Researcher: The target is a peptidase from Viridibacillus, possibly a single domain of it: MTPIDDSKMLQFIALGSGEFSTNIDNPLLEQYILQQAINIKPSICFIATASEDSERYIKDFYKVFSIKNCKPTHITISDMNEKCVDSIIEKQDILYIGDGNLNFMINTWRKFRMEEKLKEAYHKGQIIVGSGTSAIYLFEEGIWKDESLVYKISAGLGLIKGVLCPYYNNVESKQALFKLISNGRISSGLAVDDGAAVHFKNGESAKCVISKKNSSAYSLSTDIKFTEEHMEVIMLG

The starting design is a 70-residue minibinder: MDEELREKMIRGAEELEKKGRLDKALEAVARDDDDEAYNEMYNVLSGMGFDFTEMIYFHAFLKEMRRERQ

Where do they meet?

Modeller: Along a target helix, from Lys174 to Asn183, and at nearby Phe226 and Glu228. The binder's third helix lies against target Gln175, Phe178 and Lys179, while its fourth covers a hydrophobic patch of Leu177, Phe178, Ile181 and Phe226. All structures and binding outcomes here are computational estimates, and none has been measured.

Researcher: With that design as the parent sequence, how do the binder substitutions p.Tyr42Glu and p.Phe52Leu fare?

Modeller: The candidate ranks far lower. In the parent, Tyr42 on the third helix rests against target Lys174, Gln175 and Phe178, and Phe52 on the fourth sits in the hydrophobic patch. The candidate has no reliable predicted placement, so its contacts are unknown. Shrinking both side chains and adding a charge plausibly leaves target Phe178 poorly covered. The parent stays unchanged whenever a candidate ranks lower.

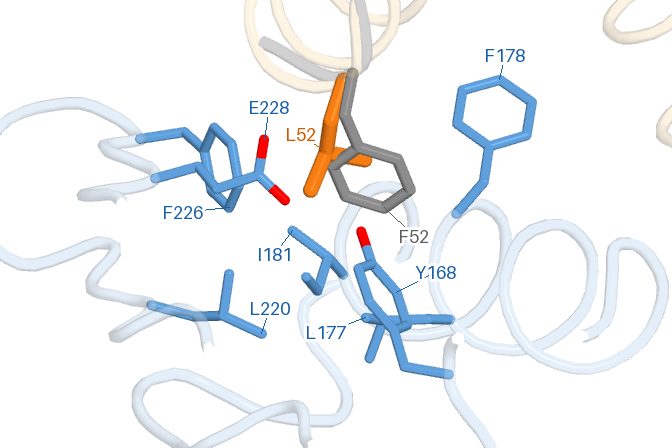
Binder p.Phe52Leu is overlaid on the parent's pose, old side chain gray and new orange, with target residues including Leu177, Phe178 and Phe226 in blue. Only one of the repeated predictions is pictured each time, with dashes for its possible hydrogen bonds; a bond that most other predictions lack is treated as absent in the text.

Researcher: What about p.Asp35Leu with p.Met55Phe?

Modeller: That ranks far lower too, with no dependable binding mode. Binder Asp35, on the third helix, forms a salt bridge with target Lys179 that leucine cannot make. Binder Met55, on the fourth, touches target Phe178, where a rigid ring may crowd the fit. Either change could be responsible.

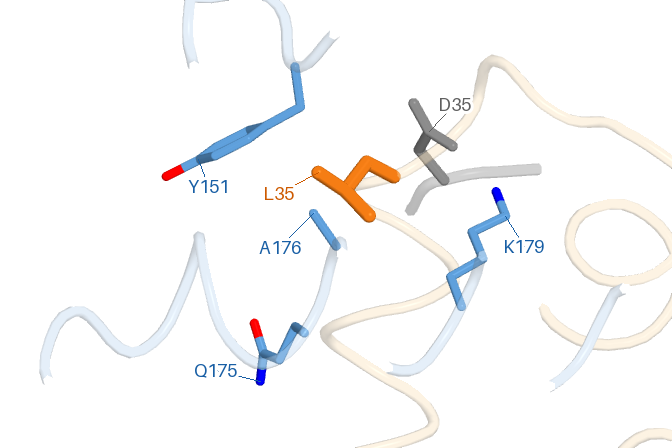
Binder p.Asp35Leu is shown with target Tyr151, Gln175, Ala176 and Lys179.

Researcher: And p.Asp32Gly with p.Ile56Val?

Modeller: Much lower than the parent. Asp32, in a binder loop, touches target Asn183 and makes a backbone hydrogen bond to Lys179, while binder Ile56, on the fourth helix, meets target Phe178, Ile181 and Phe226. Glycine may loosen the loop, and valine has less reach, but the new geometry is uncertain and the effects cannot be separated.

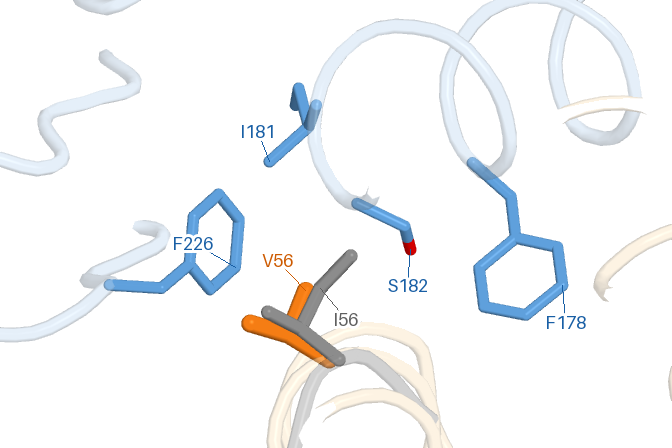
Binder p.Ile56Val is laid onto the parent's pose beside target Phe178, Ile181 and Phe226.

Researcher: How does p.Phe52Asn do alongside p.Thr53Ile?

Modeller: It ranks far lower, and cannot be placed with confidence. Both original residues lean on target Phe226. Asparagine would bring a polar amide into the hydrophobic patch, a likely cost, although isoleucine's added bulk could also matter.

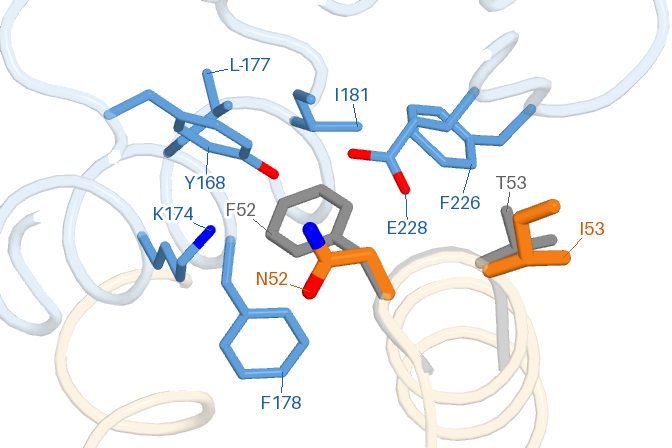
Binder p.Phe52Asn and p.Thr53Ile are overlaid on the parent's pose near target Phe178, Phe226 and Glu228.

Researcher: What comes of p.Tyr42Trp and p.Asn43Lys?

Modeller: A much lower rank, without a trustworthy complex. Tryptophan may be too large for the space between target Lys174, Gln175 and Phe178. Binder Asn43 hydrogen-bonds to that glutamine, and a long, charged lysine may not reproduce the geometry.

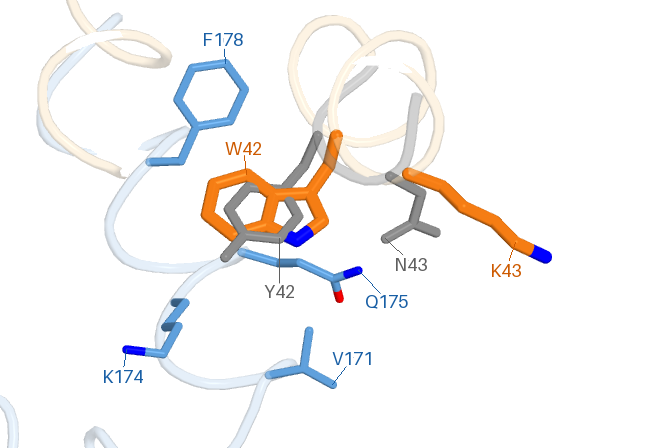
Binder p.Tyr42Trp and p.Asn43Lys appear on the parent's pose with target Val171, Lys174, Gln175 and Phe178.

Researcher: Suppose the substitutions are p.Met55Leu and p.Ile56Thr.

Modeller: This candidate ranks far lower. Both parent residues help cover target Phe178. Leucine is branched and less adaptable than methionine, and threonine brings a hydroxyl to a nonpolar surface. Either could spoil the packing, though no reliable structure confirms it.

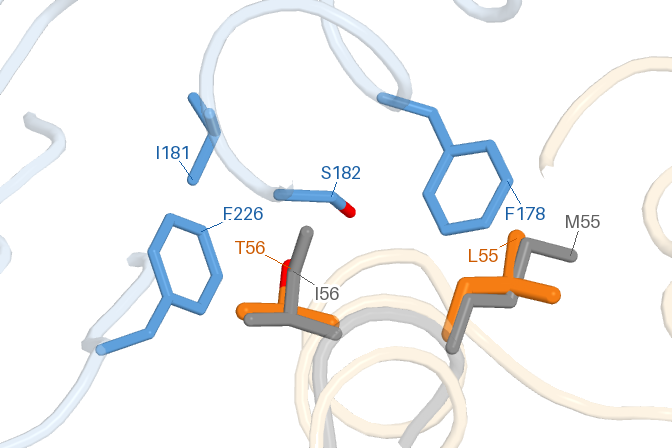
Binder p.Met55Leu and p.Ile56Thr are set on the parent's pose beside target Phe178, Ile181 and Phe226.

Researcher: Where does p.Phe52Ile with p.His59Tyr land?

Modeller: Far lower, with its position on the target unresolved. Isoleucine branches close to the backbone and may fit the patch poorly. Further along the fourth helix, binder His59 touches target Ser182, where tyrosine might need more room.

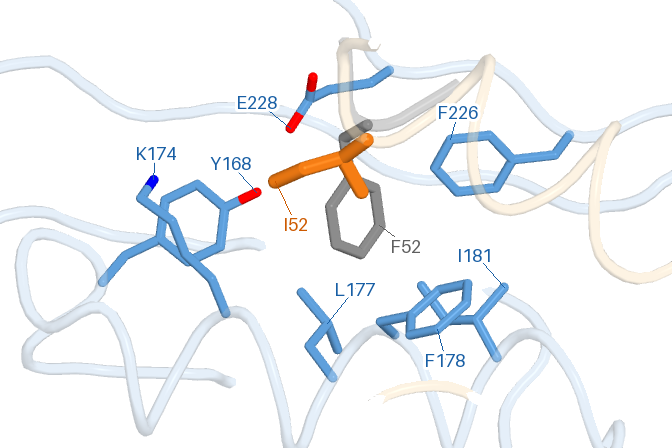
Binder p.Phe52Ile is superimposed on the parent's pose among target Leu177, Phe178, Ile181 and Phe226.

Researcher: And p.Phe52Glu together with p.Ile56Phe?

Modeller: The pair ranks much lower and yields no convincing arrangement. Both original side chains contact target Phe178, Ile181 and Phe226. Burying a carboxylate there is probably costly, and a ring at binder position 56 need not replace the one lost a helical turn away.

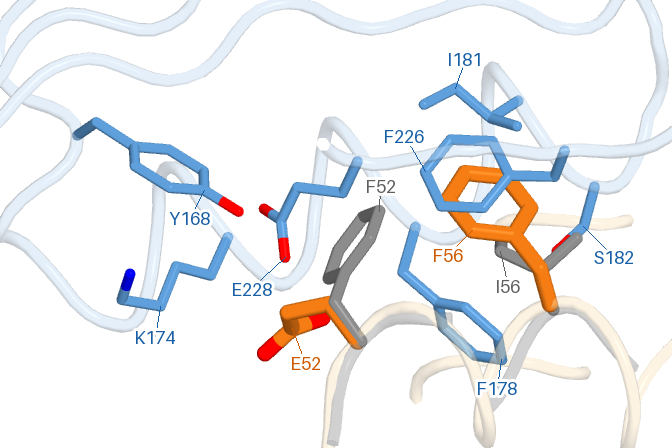
Binder p.Phe52Glu and p.Ile56Phe are overlaid on the parent's pose near target Phe178, Ile181 and Phe226.

Researcher: What happens with p.Asp35Pro and p.Asn43Leu?

Modeller: They rank far lower, leaving the new contacts undefined. These side chains can form neither the salt bridge to target Lys179 nor the hydrogen bond to Gln175. That suggests the polar contacts matter, though proline may also disturb the binder's third helix.

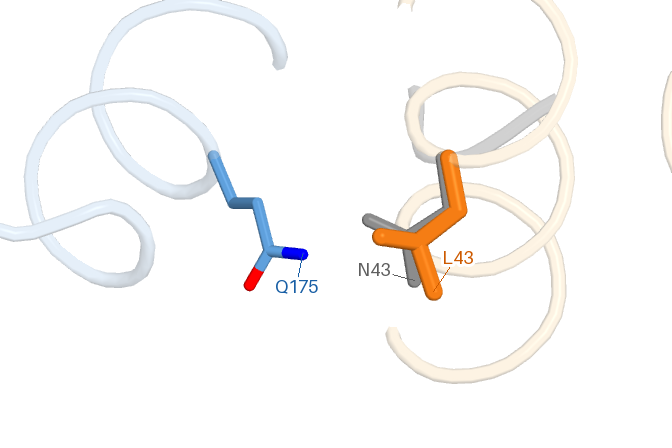
Binder p.Asn43Leu appears on the parent's pose next to target Gln175.

Researcher: How about p.Asp33Lys with p.Phe52His?

Modeller: Again the rank is far lower, and the docking is uncertain. Binder Asp33, in the loop, only grazes target Lys179, but a lysine there could repel it. Histidine keeps a ring at position 52, yet may be too polar for the patch.

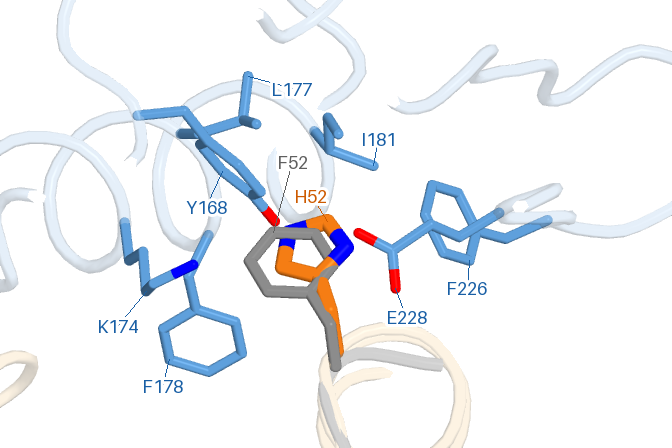
Binder p.Phe52His is laid onto the parent's pose among target Leu177, Phe178 and Phe226.

Researcher: What do p.Tyr38Met and p.Tyr57Gly give?

Modeller: A candidate that ranks much lower, with no credible interface. Binder Tyr38 lies against target Phe178 and Lys179, and binder Tyr57 hydrogen-bonds to the backbone of target Phe226. Methionine gives up a broad aromatic face, while glycine removes a side chain and may destabilize the fourth helix.

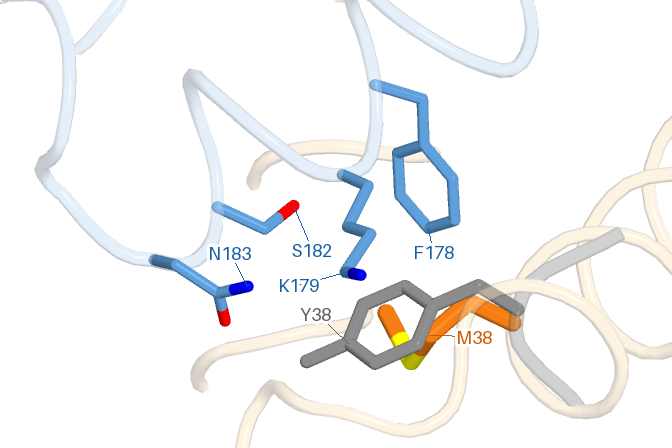
Binder p.Tyr38Met is set on the parent's pose with target Phe178, Lys179, Ser182 and Asn183.

Researcher: And p.Asn43Met plus p.Phe52Val?

Modeller: Those rank far lower, and the predicted placement is unreliable. Methionine lacks the amide that bonds to target Gln175, and valine is probably too short to span the patch from target Leu177 to Phe226.

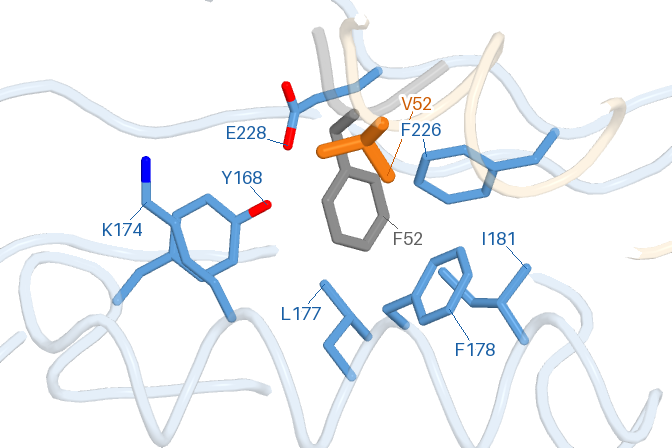
Binder p.Phe52Val is shown among target Leu177, Phe178, Ile181 and Phe226.

Researcher: How does the pairing of p.Asn39Tyr and p.Ile56Arg compare?

Modeller: It ranks much lower, with no dependable fit to the target. Binder Asn39, on the third helix, rests against target Gln175, where tyrosine could be too bulky. Arginine would put a long, charged side chain where isoleucine meets target Phe178, Ile181 and Phe226, probably a poor match.

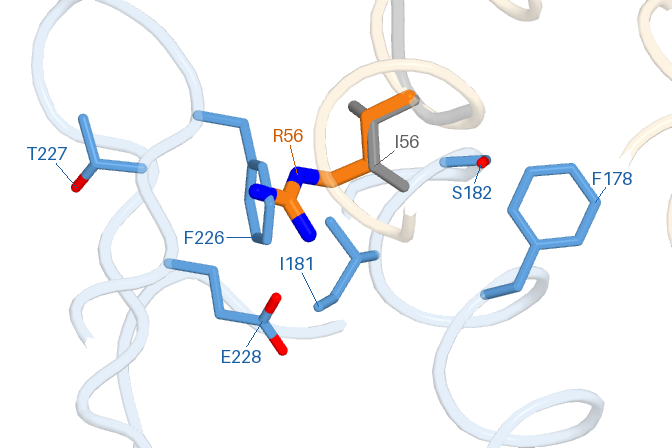
Binder p.Ile56Arg is overlaid on the parent's pose near target Phe178, Ile181 and Phe226.

Researcher: What about p.Tyr42Phe with p.Phe52Met?

Modeller: This candidate ranks higher and becomes the parent sequence. Binder Phe42 retains the contacts with target Lys174, Gln175 and Phe178, so the hydroxyl appears dispensable. Binder Met52 still meets target Leu177, Phe178 and Phe226, losing Ile181 and Glu228 but reaching Lys174. Binder Asp35 also gains packing against target Lys179.

Long, unbranched and nonpolar, methionine may settle into the patch in a way the branched or polar replacements cannot. However, each of those comes with another substitution, and the gain here cannot be assigned to either change alone.

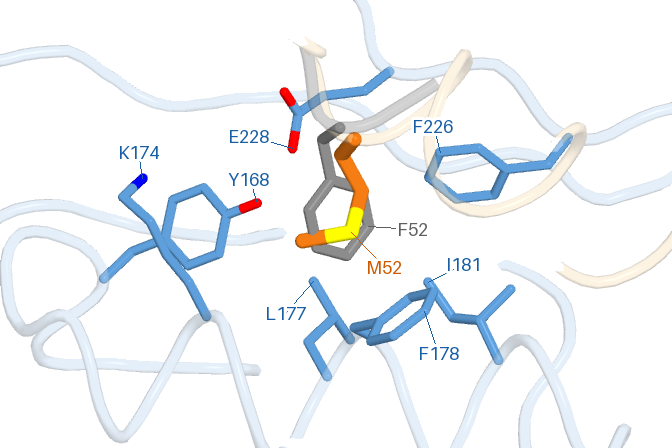
Binder p.Phe52Met is shown with target Lys174, Leu177, Phe178 and Phe226.

Researcher: On that parent, what do p.Thr53Pro and p.Ile56Val do?

Modeller: The candidate ranks higher, and both substitutions are kept. Binder Pro53 preserves threonine's contact with target Phe226 and adds Thr227 and Glu228. Its ring may suit this early part of the fourth helix. Binder Val56 still touches target Ile181 and Phe226, but gives up the contacts with Phe178 and Ser182 that isoleucine makes in this parent.

The same valine ranks far lower alongside p.Asp32Gly, which suggests that the glycine or the different background accounts for that result. Neither substitution here is isolated.

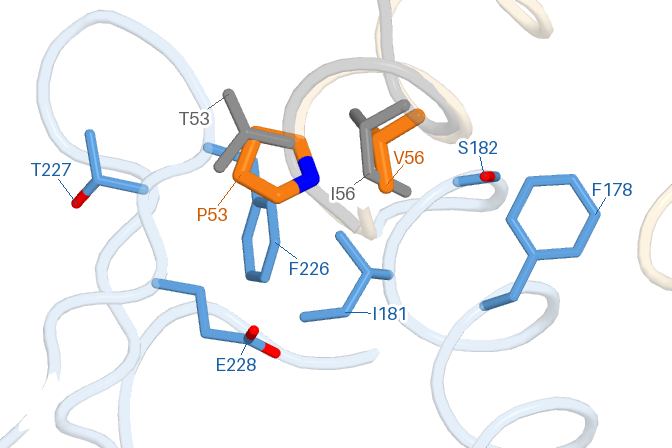
Binder p.Thr53Pro and p.Ile56Val are shown beside target Ile181, Phe226, Thr227 and Glu228.

Researcher: Which design ranks highest overall?

Modeller: That one, carrying p.Tyr42Phe, p.Phe52Met, p.Thr53Pro and p.Ile56Val. It ranks far higher than the start, and its interface is predicted with confidence. Its sequence is: MDEELREKMIRGAEELEKKGRLDKALEAVARDDDDEAYNEMFNVLSGMGFDMPEMVYFHAFLKEMRRERQ

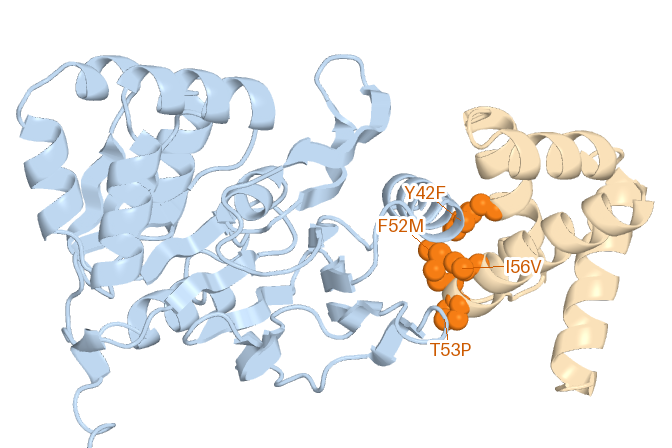
The whole final complex has the target in pale blue and the binder in pale orange, with side chains that differ from the start as orange spheres.

Researcher: What does this target want from a binder?

Modeller: The predictions favor close nonpolar cover of target Phe178 and Phe226. Binder Tyr38, Met41, Phe42, Met52 and Met55 surround the first, while Met52, Pro53 and Val56 meet the second. That suggests single aromatic rings at binder positions 38 and 42, flexible hydrophobic chains at 52 and 55, and compact nonpolar residues at 53 and 56.

Around that core, they favor polar partners: binder Asp35 for a salt bridge to target Lys179, and binder Asn43 for a hydrogen bond to target Gln175. In the final design, binder Tyr38 also hydrogen-bonds to target Asn183.

They disfavor candidates with polar or charged residues at binder position 52 or 56, branched aliphatic chains at 52, extra bulk at 42 or 56, or the loss of those polar partners. Because the substitutions all come in pairs, each preference for a single position remains an inference.